The target was a bacterial GIY-YIG domain-containing protein, or possibly one domain of it.

Target sequence: MEIKAYMYVLECSDGSLYTGYTTDVKKRVDTHNAGKGAKYTRARLPVTLLYQEEFPDKPSAMSAETLFKRKTRQQKLEYIADKKK

The site comprised strand and loop residues E11–G15, L45–T48 and L50, flanked by helical residues including D30, N33, R73, L77 and A81. The binder was an antibody Fv, with heavy (HC) and light (LC) chains each numbered sequentially.

Starting design: VH: DVQLQESGPSLVKPSQTLSLTCSVTGDSVASHAWSWIRKFPGNRLEYMGYVLSNGNTYYNPSLKSRISITRDTSKNQYYLDLNSVTTEDTATYYCANFFLDYWGQGTLVTVSA VL: DIVLTQSPATLSVTPGNSVSLSCRASQSVGDFLHWYQQKSHESPRLLIKYASLRLSGIPSRFSGSGSGTDFTLSINSVETEDFGMYFCQQRASKLQTFGGGTKLEIK

Co-folded model of the target and the binder:
Amino acid sequence: MEIKAYMYVLECSDGSLYTGYTTDVKKRVDTHNAGKGAKYTRARLPVTLLYQEEFPDKPSAMSAETLFKRKTRQQKLEYIADKKK
Amino acid sequence: DVQLQESGPSLVKPSQTLSLTCSVTGDSVASHAWSWIRKFPGNRLEYMGYVLSNGNTYYNPSLKSRISITRDTSKNQYYLDLNSVTTEDTATYYCANFFLDYWGQGTLVTVSA
Amino acid sequence: DIVLTQSPATLSVTPGNSVSLSCRASQSVGDFLHWYQQKSHESPRLLIKYASLRLSGIPSRFSGSGSGTDFTLSINSVETEDFGMYFCQQRASKLQTFGGGTKLEIK
Repeated sequence: MEIKAYMYVLECSDGSLYTGYTTDVKKRVDTHNAGKGAKYTRARLPVTLLYQEEFPDKPSAMSAETLFKRKTRQQKLEYIADKKK
Repeated sequence: DVQLQESGPSLVKPSQTLSLTCSVTGDSVASHAWSWIRKFPGNRLEYMGYVLSNGNTYYNPSLKSRISITRDTSKNQYYLDLNSVTTEDTATYYCANFFLDYWGQGTLVTVSA
Repeated sequence: DIVLTQSPATLSVTPGNSVSLSCRASQSVGDFLHWYQQKSHESPRLLIKYASLRLSGIPSRFSGSGSGTDFTLSINSVETEDFGMYFCQQRASKLQTFGGGTKLEIK
């Protein structure tokens, strides 16, 4: 059984960044924009996908999410830029 | 993927209302936020306003309540109405999403007697 | 309103050479500064978000830098397809504004 998981980063309406994990990025973004996502994003709609990264399982994606959340905004943007190379 | 297409008249007389439609495919108008932008002769871009997924709007103060942005979610369309136009409103009008990464092709509207 | 001033207004370049385009904001916009390309008879194309984040599908010869009030778009080894208008745009305020543009033309 292949279960793909993702860490994802949203750009919010105020320019802030939100990080999460999911198995279905498009569905999760739609959930956020419907106002049924996290409290943080509900206050900052609309949101759009800025970055996603695939991992082999949920624990790996959750670990990546945790490490990414520790970054400063500048570090987050630099990380995304380096990964897109 | 998301595609946007403007439609409406290319010629409008002064004092009339300029009305444009944006038809959206590949995503739901009801689920996202959408913008109108215009480009004047001489290449100046002006952000006109947006409508959010909950129906709330924001309008550029320079348009002084002449502007209205509305939606018809059953048709997957949103609209621009600009009242009391003058020749200064001659521009190419674009629909776009809120984040301005998806744009329509643009439609030139000339305001002339 | 936050005013964005782009310079130069016109930049003439021979293909293969590198250029830098300037955008200056009347007050700090942090990194909430984006770059667009617009060729004749086309809609604007988003190149770079947040001063330096190049979008997928944008050639690596495009890069952005800066923060606060001073921003630069660099194009290394300009190609003929790069000629056109370039606009900066800020989203630090609720009223989004655009720079007046820089026209990149063949020398």

All structures and effects on binding came from computational prediction, and none was measured. Each design was built on and compared with the incumbent, the best design up to that point.

## Design 1

HC L52Y/F99L changed a CDR-H2 leucine that grazed target P46 and a CDR-H3 phenylalanine that packed against target E11–S13 and P46–T48. The predicted verdict was a large loss. No reliable pose emerged. Leucine may have underfilled the ring's broad footprint, although Y52 could also have contributed.

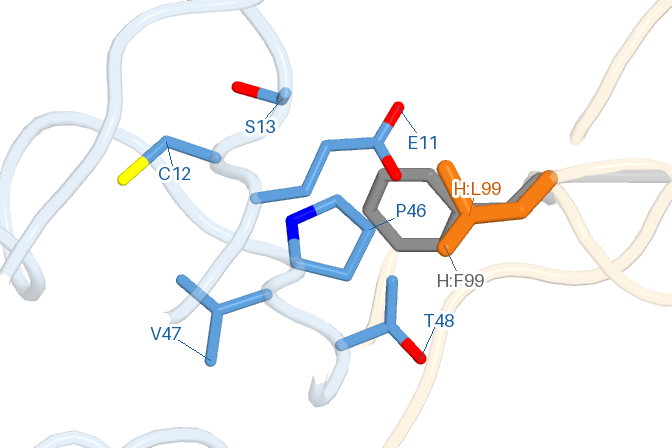
HC F99L overlaid on the earlier pose near target E11–S13 and P46–T48, with the old side chain gray, the new one orange and target residues blue. Throughout, dashed lines are the polar contacts of just the one model drawn; the text counts only contacts that most of the models share.

## Design 2

LC Y50F/S56W altered CDR-L2, where Y50 hydrogen-bonded to target E11 and packed against E11, R73 and L77, while S56 skimmed K84. The pair was a clear predicted winner, by a wide margin, and became the incumbent. F50 kept the E11 and L77 packing, and W56 remained peripheral. A partly buried hydroxyl may have cost more in desolvation than its hydrogen bond repaid, but neither mutation was tested alone.

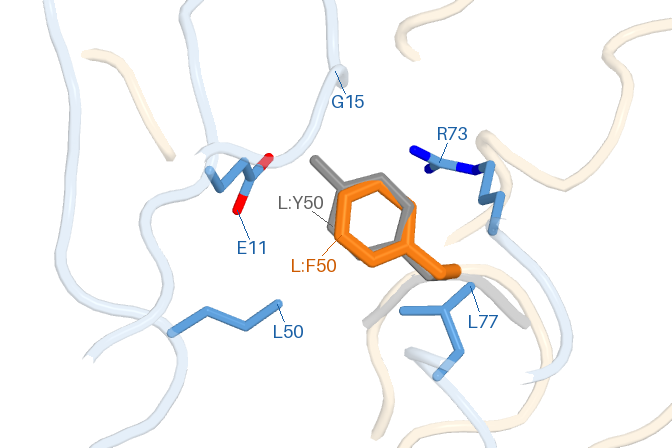
LC Y50F with target E11, G15, L50, R73 and L77.

## Design 3

HC F99Y with LC L53R replaced the ring lying over target E11, C12 and P46–T48 and a CDR-L2 leucine resting on target L50, I80 and A81. In silico, affinity fell sharply. The complex could not be modelled confidently. The added hydroxyl may have lacked room, or arginine may have suited the nonpolar patch poorly.

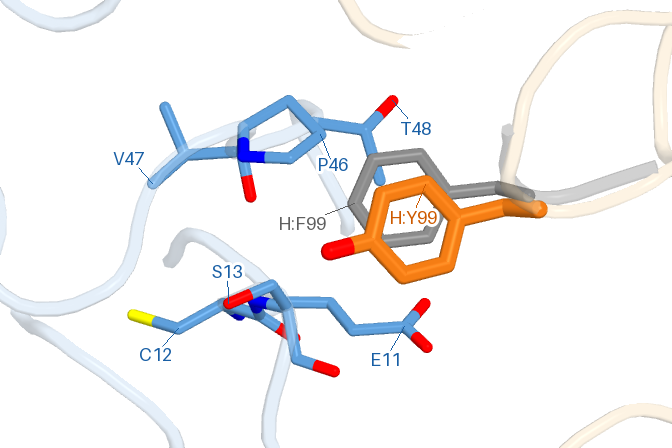
HC F99Y overlaid on the earlier pose near target E11–S13 and P46–T48.

## Design 4

HC A33V with LC D31I changed a CDR-H1 alanine packed against target P46 and a CDR-L1 aspartate salt-bridged to target R73. The computed result was a large loss, with no dependable pose. Isoleucine could not pair with arginine's charge, and branched valine may have crowded the proline.

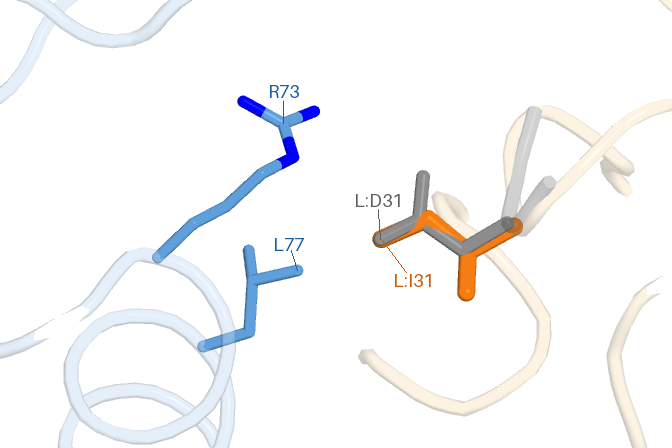
LC D31I with target R73 and L77.

## Design 5

LC R54E/L55V changed two CDR-L2 residues: R54 brushed target K84 and K85, and L55 had no persistent contact. This pair was a loser for predicted binding. E54 stayed at the fringe of the lysines despite its complementary charge, and V55 made no lasting contact. The contacts did not explain the decline.

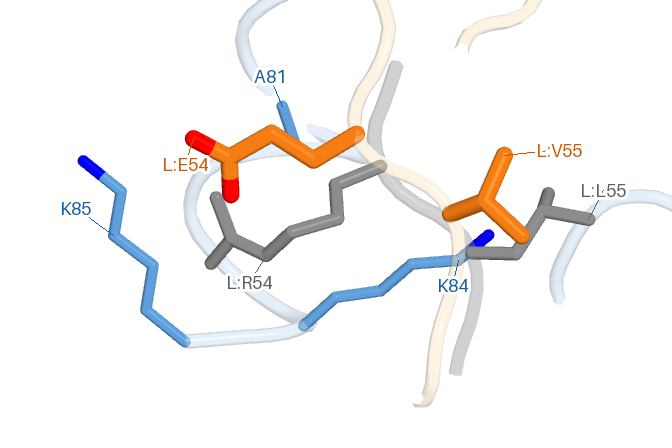
LC R54E/L55V with target A81, K84 and K85.

## Design 6

HC L52I with LC R91N altered the leucine bordering target P46 and a CDR-L3 arginine salt-bridged to target E11. Modelled affinity dropped steeply. I52 remained marginal, while N91 lost steady contact with the target. The likelier cause was the missing salt bridge, since asparagine is both shorter and uncharged.

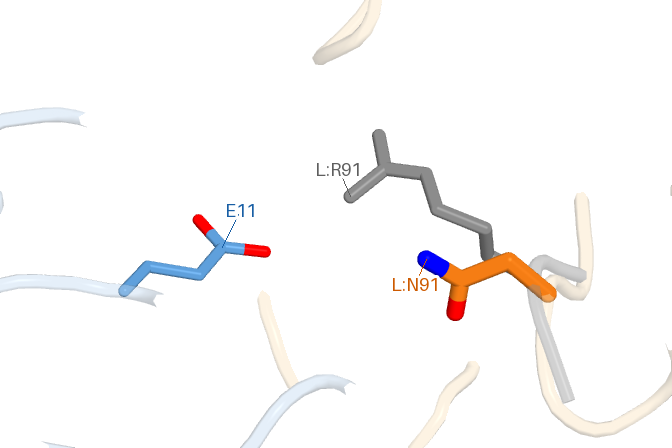
LC R91N with target E11.

## Design 7

HC F99H with LC L55G replaced the ring covering target E11, C12 and P46–T48 and a leucine without regular target contact. The predicted verdict was a loss. H99 hydrogen-bonded to T48 and the C12 backbone but no longer packed against P46 or V47, and HC D101 came near the like-charged E11. The polar bonds apparently did not replace the nonpolar packing, though G55, still out of contact, may also have loosened its loop.

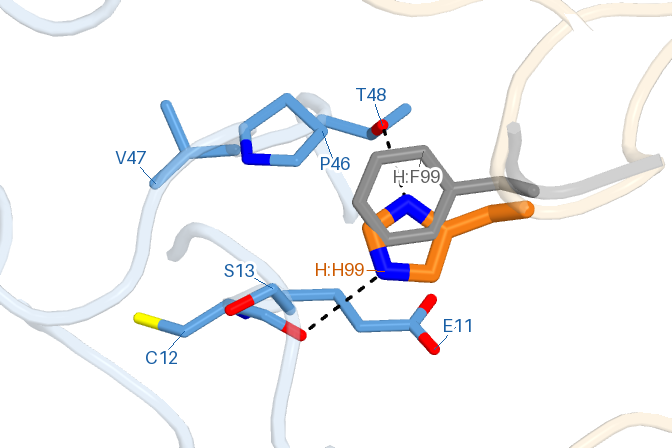
HC F99H with target E11–S13 and P46–T48.

## Design 8

HC S31Y with LC F50Y changed a CDR-H1 serine grazing target N33 and the phenylalanine packed against target E11 and L77. The combination was predicted to bind far worse. Y31 packed against N33 and A34, and Y50 regained its E11 hydrogen bond and R73 contact. Added contacts thus brought no benefit, consistent with a penalty for the hydroxyl at LC 50, although Y31 could have shared responsibility.

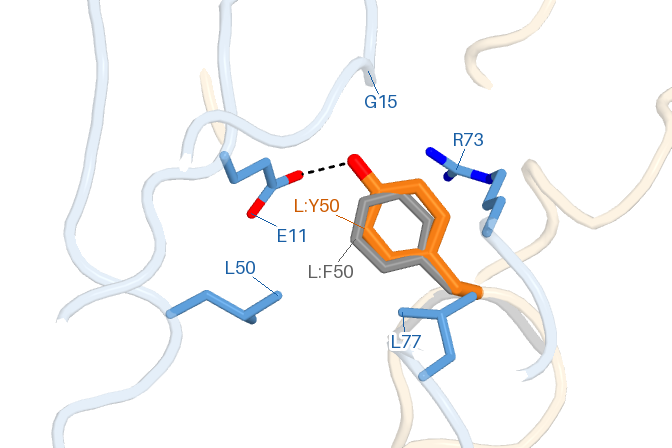
LC F50Y with target E11, G15, L50, R73 and L77.

## Design 9

HC S31K/F98L altered the serine beside target N33 and a CDR-H3 phenylalanine packed against target S13 and P46. In silico, affinity was greatly reduced, and no trustworthy pose was found. Aromatic rings pack well against proline, so losing F98 was a plausible cause, but the lysine's effect was not separated.

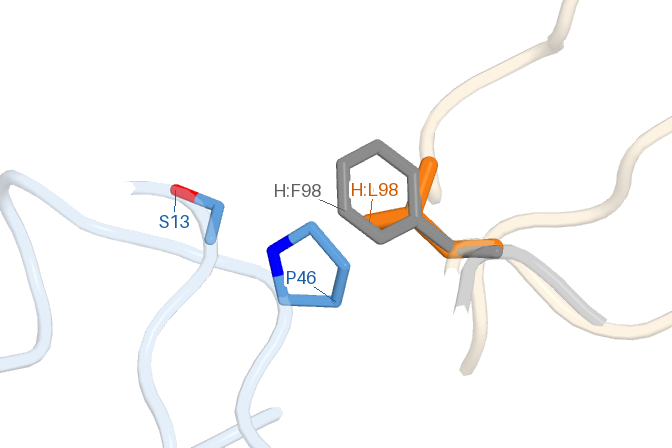
HC F98L overlaid on the earlier pose near target S13 and P46.

## Design 10

HC S31R/S53V replaced serines in CDR-H1 and CDR-H2, both only lightly touching target N33. The computed verdict was a gain, and this design became the incumbent. R31 still only brushed N33, and V53 had no steady contact, so the modelled contacts left the improvement unexplained.

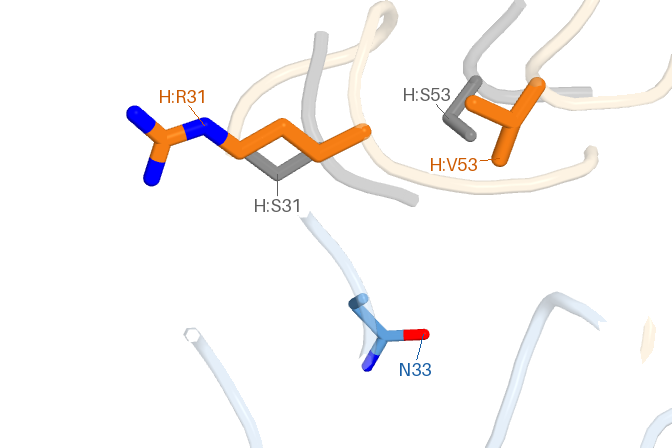
HC S31R/S53V with target N33.

## Design 11

HC F99I with LC L53E changed the ring spanning target E11–S13 and P46–T48 and the leucine on target L50, I80 and A81. The pair was a heavy loser for predicted binding and gave no confident structure. As in design 3, either mutation could have been responsible: isoleucine lacked the flat aromatic face, and glutamate brought charge to a hydrophobic surface.

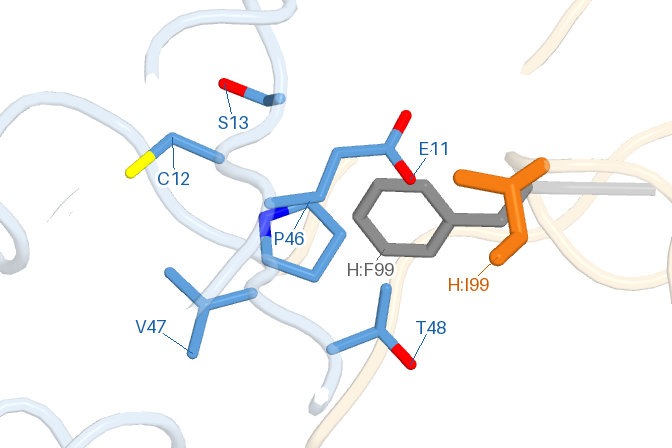
HC F99I overlaid on the earlier pose near target E11–S13 and P46–T48.

## Design 12

HC R31T with LC F50Y changed the arginine skirting target N33 and the ring packed against target E11, G15 and L77. Modelled affinity decreased. T31 remained marginal, while Y50 hydrogen-bonded to E11 and kept its E11 and G15 packing but lost L77. This again suggested a preference for phenylalanine, without isolating it.

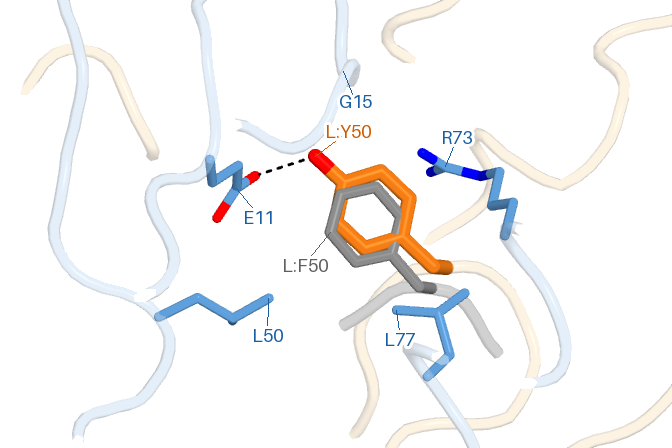
LC F50Y with target E11, G15, L50, R73 and L77.

## Design 13

LC D31N/R54H altered the aspartate salt-bridged to target R73 and the arginine near target K84. The predicted result was a loss. N31 only grazed R73, Q74 and L77, and H54 remained peripheral. Asparagine resembles aspartate in size, which pointed to the missing charge as the probable cause.

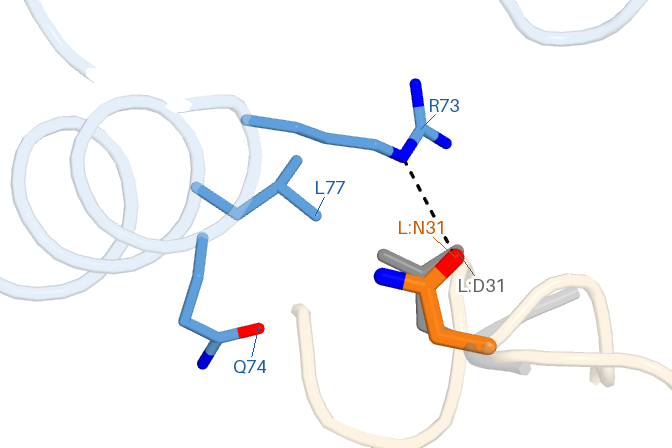
LC D31N with target R73, Q74 and L77.

## Design 14

HC A33V with LC R54H changed the alanine against target P46 and the arginine skimming target K84. This combination was expected to bind much more weakly. V33 still packed against P46, and H54 still skimmed K84. Both designs containing A33V fared very poorly, whereas R54H accompanied a smaller loss in design 13, suggesting that there was little room beside the proline.

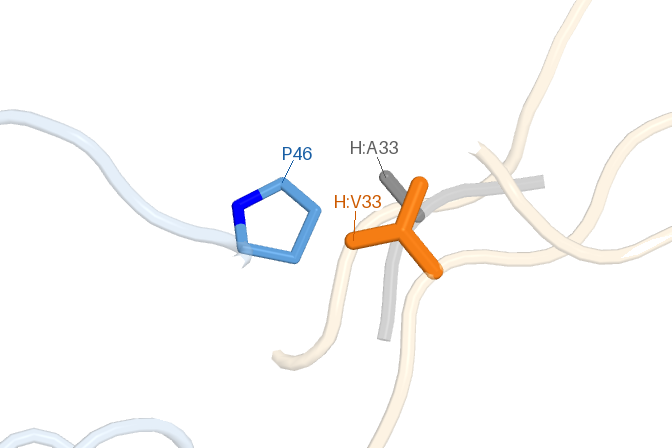
HC A33V with target P46.

## Design 15

LC F32I/R54L replaced a CDR-L1 phenylalanine packed against target G15 and R73 and the arginine at the edge of target K84. In silico, affinity rose, and the design became the incumbent. I32 kept only the G15 contact, L54 had no steady contact, and HC R31 approached the like-charged target K26. LC D31 now packed against R73, so the smaller I32 may have let that charge pair settle closer. L54 could also have helped, although charge removal alone seemed insufficient given the losses with E54 and H54.

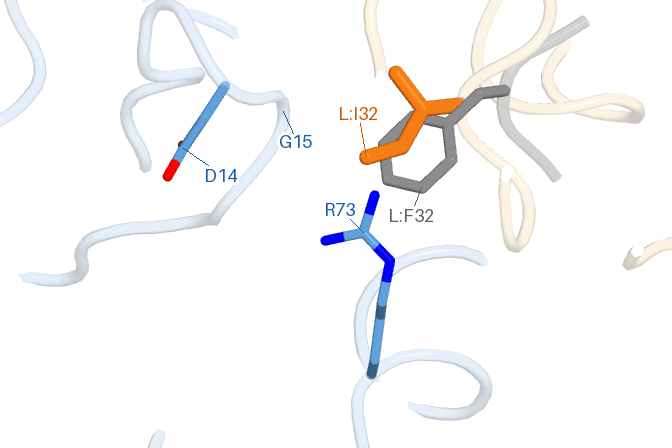
LC F32I with target D14, G15 and R73.

## Design 16

HC L52R/F98L changed a leucine now packed against target P46 and the phenylalanine contacting target S13 and P46. The predicted verdict was a large loss. R52 merely grazed L45, and L98 kept P46 but lost S13. Elsewhere, HC F99 gained S13 and LC F50 gained R73, while HC V53 lost N33 and LC I32 lost G15. Weaker enclosure of the proline probably shifted the interface.

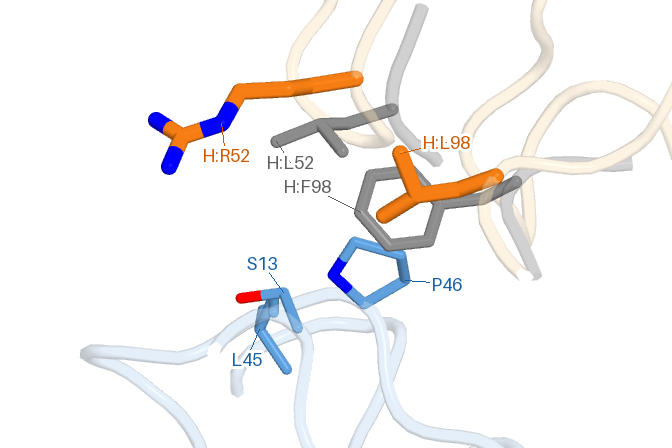
HC L52R/F98L with target S13, L45 and P46.

## Final design and target preferences

Design 15 was the best overall, carrying HC S31R/S53V and LC F32I/Y50F/R54L/S56W. It was predicted to bind far better than the starting design, with a confidently modelled interface.

Final design: VH: DVQLQESGPSLVKPSQTLSLTCSVTGDSVARHAWSWIRKFPGNRLEYMGYVLVNGNTYYNPSLKSRISITRDTSKNQYYLDLNSVTTEDTATYYCANFFLDYWGQGTLVTVSA VL: DIVLTQSPATLSVTPGNSVSLSCRASQSVGDILHWYQQKSHESPRLLIKFASLLLWGIPSRFSGSGSGTDFTLSINSVETEDFGMYFCQQRASKLQTFGGGTKLEIK

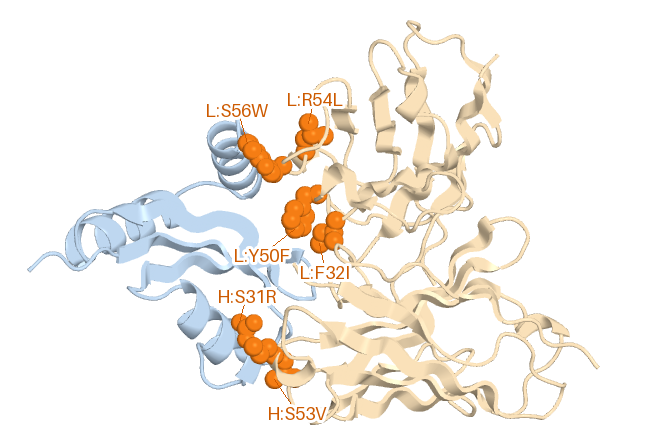
The final complex, with the target pale blue, the binder pale orange and side chains differing from the start as orange spheres.

The predictions favored a nonpolar enclosure for target P46, with phenylalanines at HC 98 and 99, a small alanine at HC 33 and leucine at HC 52. They also favored complementary charges: LC K49 and R91 for target E11, and LC D31 for target R73. Hydrophobic side chains suited the neighbouring surface, with LC F50 against target E11, G15, L50 and L77, LC I32 against G15, and LC L53 against A81. At the rim of the final model, HC R31 formed a salt bridge with target D30 despite nearby K26, and HC V53 packed against N33.

The predictions argued against replacing either CDR-H3 ring, enlarging HC 33, neutralizing LC D31 or R91, charging LC 53, or trading nonpolar packing for hydrogen bonds at HC 99 or LC 50. Because every design carried a pair of mutations, these position-level preferences remained inferences.